# Designing a minibinder against a GrpB family protein

The target is a GrpB family protein from the Terrabacteria group.

Target sequence: MFTAVHASLTEALGPLVVGVEHVGSTAVPGLAAKPVVDVDLVIEDTAEEPSYLPTLERLGYRLVLREPWWHGHRMLLSPAEDVNLHVWPRNAPEPVRHRLFRDWLRSHPEDRERYAAAKRRLARDTAHRPRDYSLAKNDVIDEIYARIFAA

Starting binder sequence: MTKIFRILIDPKNMESFKEKHREYLEKLGLPPDDFYIMLKAYSKVYSELRKLKKEGIKFIMEFKLEPTPDGKKVEVEIKLIPIEN

Structure prediction before any mutation:
């Protein structure tokens, strides 16, 4: 679970760790989610891959996505594929957005239900139209962020 | 006074992205409280920004900073202007 992941990352990477957060749907009690934990690991610089990738690989993680064009993002999978480990450099906006989204859904049952219902509806209505699914999901997420920033 | 800043983003040369990102945050002169204002502006253009970066299209990121009427805060608007190859 997240507590064990947090401890192992902090121990293995030490002072390199700027922050570790549980994000995504599994971080919101009462929100239906796939049994995959999303973790945001923030370090100083993701471009310095030798400083952190070998250590993460010794912990059993496998690099599956490198998106330097998207705020320096990397993603690794745990051996059981039950943890998505997102790695971001300091000052990347995405970990902050993820935390705001999580905290809002934790405290706003109406938006939590709007999001859950939208995901169920989109899974039914766009099963063979992936473009429509992506666009409709972004609309719901954007509406929630609009409410977050209006508060 | 209204201020406009522009920075060129080349998604295909991302090794310099962190330095450019820090650079334009410093040019905007925003303290930590105003990072929230920047995040709000980014969130309004999130889908377009991700599309341009994923497709490797160069673009100008244009920031428009307007003081609020009471002068205590700054509103930020972001426009993305794609550049043809």
């Amino acid at each position: 679970m997240f507590t064990a992941v947090h401890a192992s990352l902090t121990e293995a990477l030490g002072p390199l760790v700027v922050g570790v957060e549980h994000v995504g749907s599994t971080a919101v009690p009462g929100l239906a989610a796939k049994p995959v934990v999303d973790v945001d690991l923030v370090i100083e610089d993701t471009a310095e891959e030798p400083s952190y990738l070998p250590t993460l690989e010794r912990l059993g993680y496998r690099l599956v996505l490198r998106e330097p064009w998207w705020h320096g993002h990397r993603m690794l999978l745990s051996p059981a594929e039950d943890v998505n480990l997102h790695v971001w450099p300091r000052n990347a906006p995405e970990p902050v957005r993820h935390r705001l989204f999580r905290d809002w859904l934790r405290s706003h049952p109406e938006d939590r239900e709007r999001y859950a219902a939208a995901k169920r509806r989109l899974a039914r209505d766009t099963a063979h139209r992936p473009r429509d699914y992506s666009l409709a999901k972004n609309d719901v997420i954007d509406e929630i962020y609009a409410r977050i920033f209006a508060a | 006074m209204t201020k406009i800043f522009r920075i060129l983003i080349d998604p295909k040369n991302m090794e310099s992205f962190k330095e450019k990102h820090r650079e334009y945050l410093e040019k905007l002169g925003l303290p930590p409280d105003d990072f929230y204002i920047m995040l709000k502006a980014y969130s309004k253009v999130y889908s377009e920004l991700r599309k341009l970066k994923k497709e490797g299209i160069k673009f100008i990121m244009e920031f428009k900073l307007e003081p609020t009427p009471d002068g205590k805060k700054v509103e930020v608007e972001i426009k993305l202007i794609p550049i043809e190859n």

Every structure and binding outcome described here is computed rather than measured.

1. What does M14→D in the binder do to the interaction with the target? It is predicted to tighten it. The starting design has no reliable placement on the target, and the new aspartate, in a loop, makes no lasting contact, so the contacts don't explain the gain. D14 is carried forward in the best design so far.

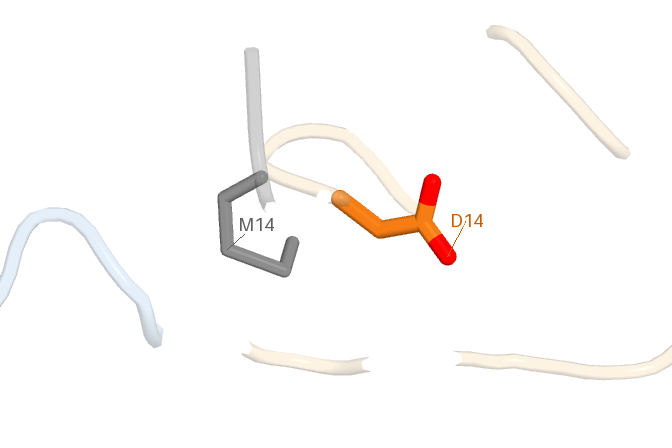
M14→D, with the old binder laid onto the new pose, the old side chain gray and the new one orange; target residues are blue in close-ups, but none is near enough to draw here. Dashes in these pictures mark polar contacts in a single prediction; the discussion ignores those that don't recur across predictions.

2. Is the K18→T variant a stronger binder? Yes, it is predicted to be stronger. The loop lysine rests against target N91, whereas threonine hydrogen-bonds to the N91 backbone and touches target P93. Binder Y42 also gains packing against target E94. A short polar side chain may let the loop sit more snugly here. T18 joins D14 in the best design so far.

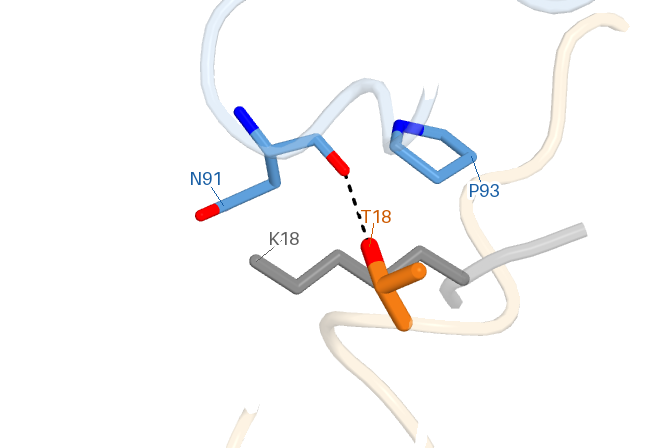
K18→T, with target N91 and P93.

3. How would R22→Y change the interaction with the target? By the prediction, it likely wouldn't change it. The arginine, in the binder's first helix, only grazes target N91, while tyrosine lies against it. The extra contact seems to add little, and R22 stays.

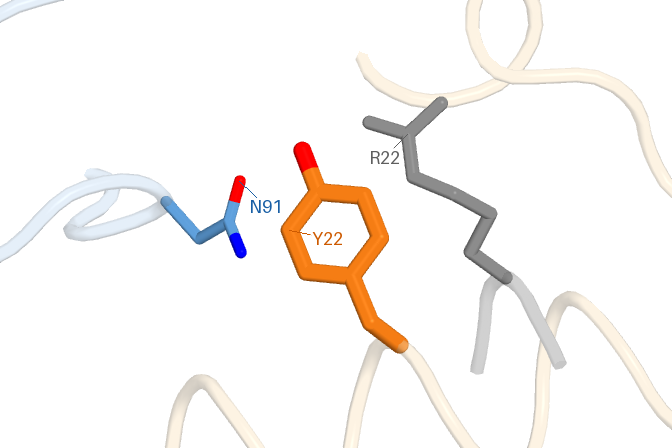
R22→Y, with target N91.

4. Is the effect of R50→E on affinity enhancing, neutral or detrimental? Strongly detrimental, as computed. In the binder's second helix, R50 forms a salt bridge with target E67 and leans on W69 and W70. With glutamate, no convincing complex emerges. The reversed charge probably repels E67, and the shorter side chain may cover less of the tryptophans. R50 stays.

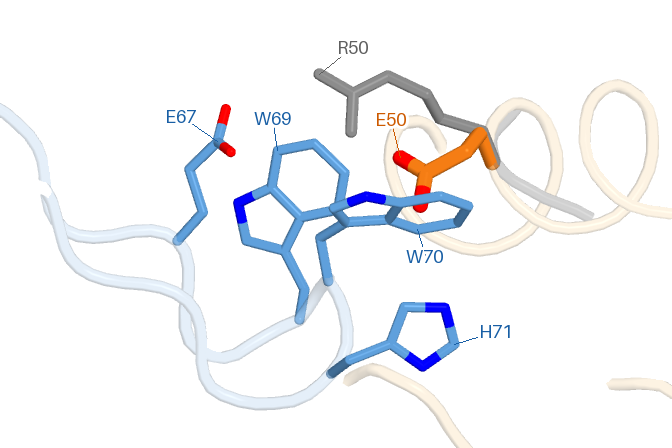
R50→E laid onto the earlier design's pose, with target E67, W69, W70 and H71.

5. If you tried S43→N, what would you anticipate for binding? Essentially no change is predicted. Like serine at this second-helix position, asparagine hydrogen-bonds to target R97 and touches F149, so either compact polar residue seems to serve. Among other shifts, binder R50 trades its salt bridge with target E67 for one with D142, and binder Y46 gains a hydrogen bond to target E94. The substitution is not kept.

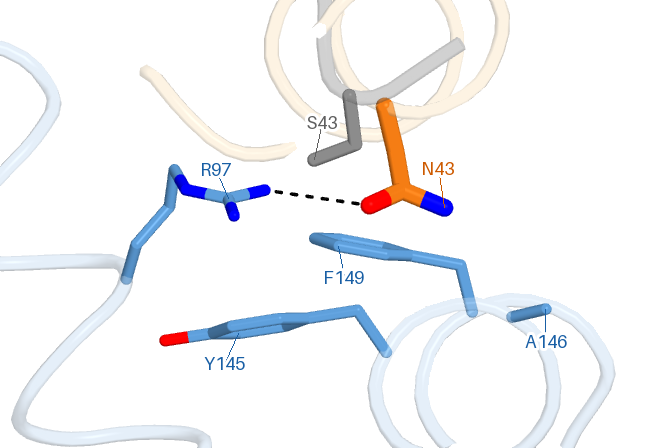
S43→N, with target R97, Y145, A146 and F149.

6. What does Y42→P do to the interaction? It loosens the modelled interaction severely. The tyrosine, in the second helix, hydrogen-bonds to target H71 and E94 and nestles against both, along with P93 and R97. The proline variant has no dependable binding position. Proline lacks both the aromatic ring and the hydroxyl, and it probably distorts the helix too. Y42 stays.

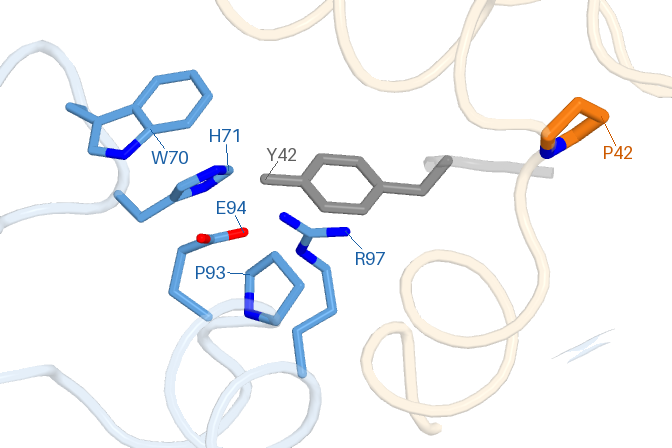
Y42→P laid onto the earlier design's pose, with target W70, H71, P93, E94 and R97.

7. Is the L39→W variant a stronger binder? No, it is predicted to be far weaker. Leucine reaches from the second helix into a patch formed by target P93, V96, R97 and F149, while the tryptophan variant cannot be placed with any certainty. Tryptophan is also hydrophobic, but its large, rigid rings probably don't fit. L39 stays.

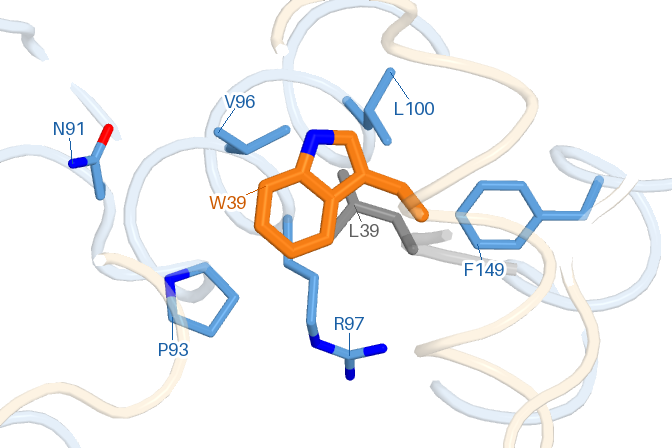
L39→W, with target P93, V96, R97, L100 and F149 among the residues drawn.

8. How would R50→I change the interaction? It would be expected to weaken it greatly. Arginine's contacts with target E67, W69 and W70 give way to an uncertain complex. Isoleucine brings no repelling charge, so repulsion alone cannot explain both losses at this position. More likely, the site needs arginine's positive charge, its reach, or both. R50 stays.

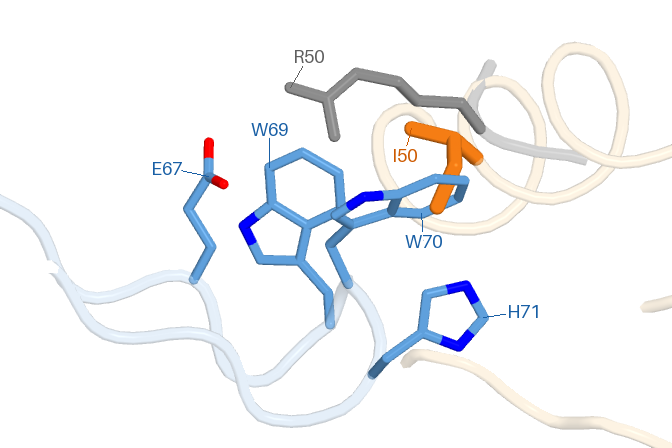
R50→I laid onto the earlier design's pose, with target E67, W69, W70 and H71.

9. Is K53→L enhancing, neutral or detrimental for affinity? Detrimental, according to the prediction. Both residues lie against target W69 and W70 from the second helix, although binder T18 loses touch with target P93 in the variant. The local contacts don't explain the decline. Lysine's flexibility and positive charge may better suit tryptophans with an acidic residue nearby. K53 stays.

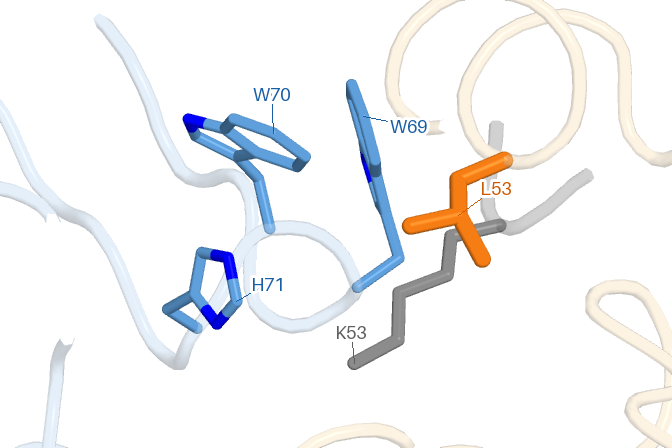
K53→L, with target W69, W70 and H71.

10. What would you anticipate from trying S43→P? A steep decline in predicted binding. Serine hydrogen-bonds to target R97 and touches F149, but with proline the binder finds no clear seat. Unlike serine and asparagine, proline has no polar side chain to offer R97, and it probably kinks the helix. S43 stays.

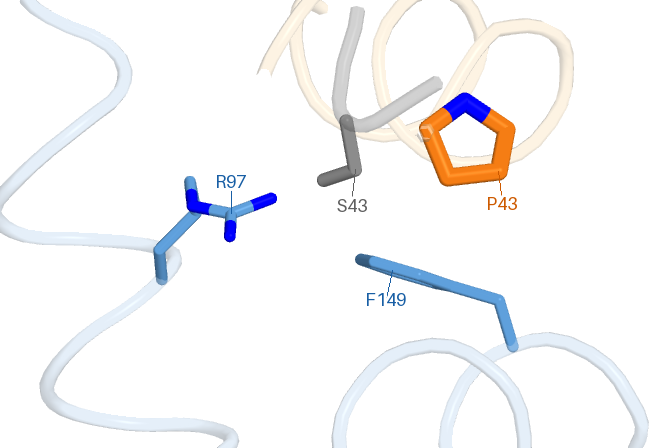
S43→P, with target R97 and F149.

11. Is the F35→Y variant a stronger binder? No, it is predicted to bind about as well. Tyrosine keeps this second-helix position against target V96 and adds packing and hydrogen bonds with N91, including to its backbone. Elsewhere, the gains include a salt bridge from binder E15 to target R74, while binder Y42 loses its packing on target E94. More contacts need not make a better design, and F35 stays.

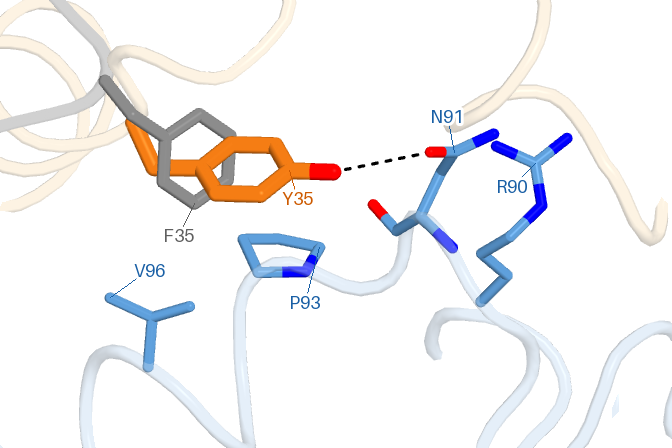
F35→Y, with target R90, N91, P93 and V96.

12. What does Y46→D do to the interaction? It is predicted to loosen it drastically. The tyrosine, in the second helix, lies against target W70, E94 and R97, and no trustworthy complex forms with aspartate. The likely causes are the loss of a broad ring and the arrival of a negative charge near E94. Y46 stays.

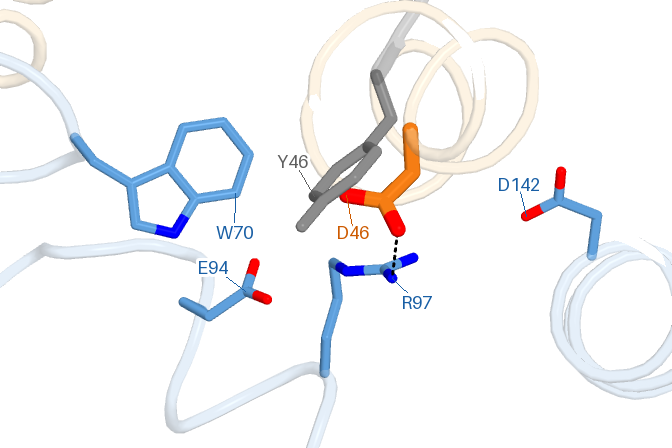
Y46→D, with target W70, E94, R97 and D142.

13. How would L39→M change the interaction? It would leave predicted binding about the same. Methionine keeps leucine's contacts with target P93, V96 and F149 and exchanges R97 for L100. Binder D14 and F17 also pick up contacts, to no clear benefit. The site seems to accept a flexible, medium-sized hydrophobic side chain where it rejects tryptophan. L39 stays.

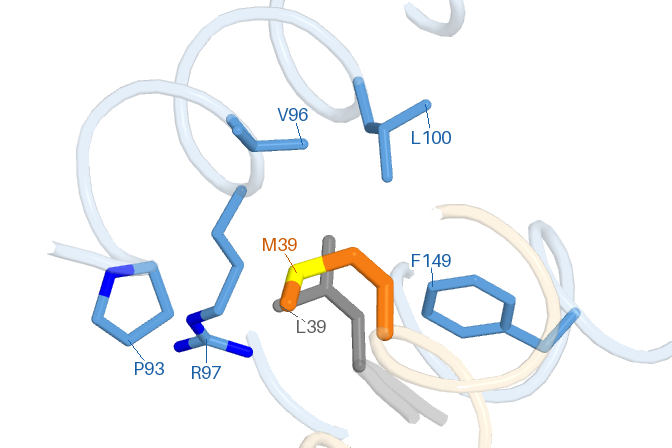
L39→M, with target P93, V96, R97, L100 and F149.

14. Is the effect of S43→F enhancing, neutral or detrimental? Very detrimental to computed affinity. Serine sits against target R97 and F149, whereas the phenylalanine variant has no well-defined placement. Since asparagine is tolerated, the likeliest problem is a bulky, nonpolar ring crowding a spot where the helix runs close to the target. S43 stays.

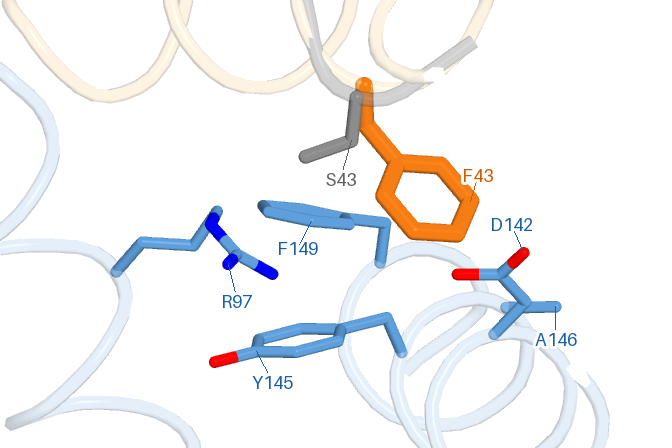
S43→F, with target R97, D142, Y145, A146 and F149.

15. If you tried Y36→L, what outcome would you anticipate? A decline in predicted binding. This second-helix tyrosine presses against target F149, which leucine only brushes. Binder T18 and Y42 also lose packing on target P93 and E94 respectively, though binder Y46 gains a hydrogen bond to E94. An aromatic ring probably reaches F149 better, and Y36 stays.

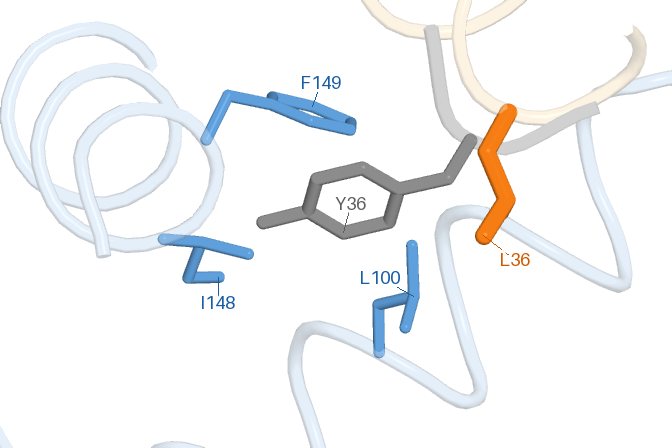
Y36→L, with target L100, I148 and F149.

16. What does M61→S do to the interaction? It tightens the predicted interaction greatly. Methionine, in the binder's second strand, has no lasting target contact, and serine only skims target H71, but the whole binder shifts. Binder D14 and E15 now meet target A151, the latter through a backbone hydrogen bond, and binder S16 rests on target W104. In exchange, binder T18 leaves target P93, S43 loses its hydrogen bond to target R97, and R50 its salt bridge to target E67. Serine's own contact doesn't explain the gain, but removing bulk may let the binder settle differently. S61 is kept.

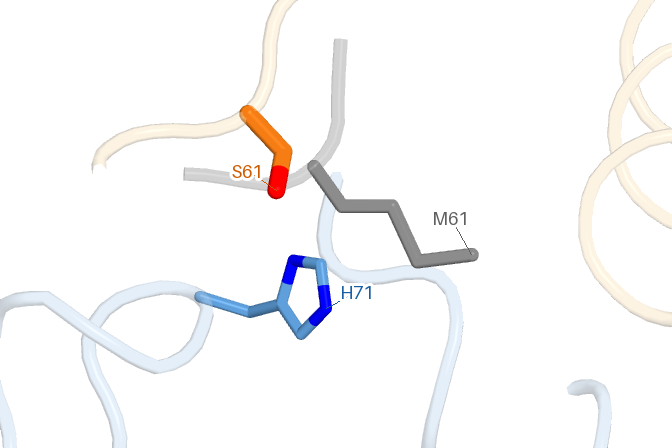
M61→S, with the old binder laid onto the new pose, beside target H71.

The best design overall combines M14→D, K18→T and M61→S. It is predicted to bind far better than the start, with a confidently modelled interface.

Final binder sequence: MTKIFRILIDPKNDESFTEKHREYLEKLGLPPDDFYIMLKAYSKVYSELRKLKKEGIKFISEFKLEPTPDGKKVEVEIKLIPIEN

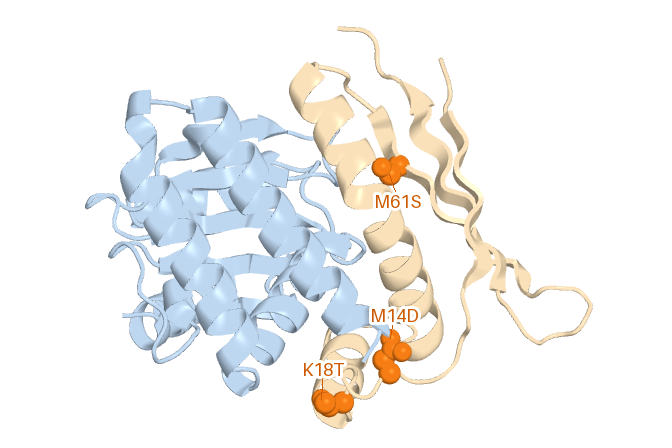
The final complex, with the target pale blue, the binder pale orange and the side chains that differ from the start as orange spheres.

The predictions favor a binder whose second helix carries the interface. They favor tyrosines at binder positions 42 and 46, against target E94 and R97, and leucine or methionine at 39, against target P93, V96 and F149. An aromatic ring suits position 36, either phenylalanine or tyrosine serves at 35, and 43 needs a compact polar residue such as serine or asparagine. Long, positive side chains suit 50 and 53: in the final design, R50 pairs with target D142, while K53 pairs with target E67 and lies on W70.

Outside that helix, the predictions favor small polar residues, with aspartate at 14, threonine at 18 and serine at 61, although their benefit may be largely indirect. The things to avoid are proline at 42 or 43, bulky rings at 39 or 43, acidic residues at 46 or 50, and branched hydrophobic replacements for Y36, R50 or K53.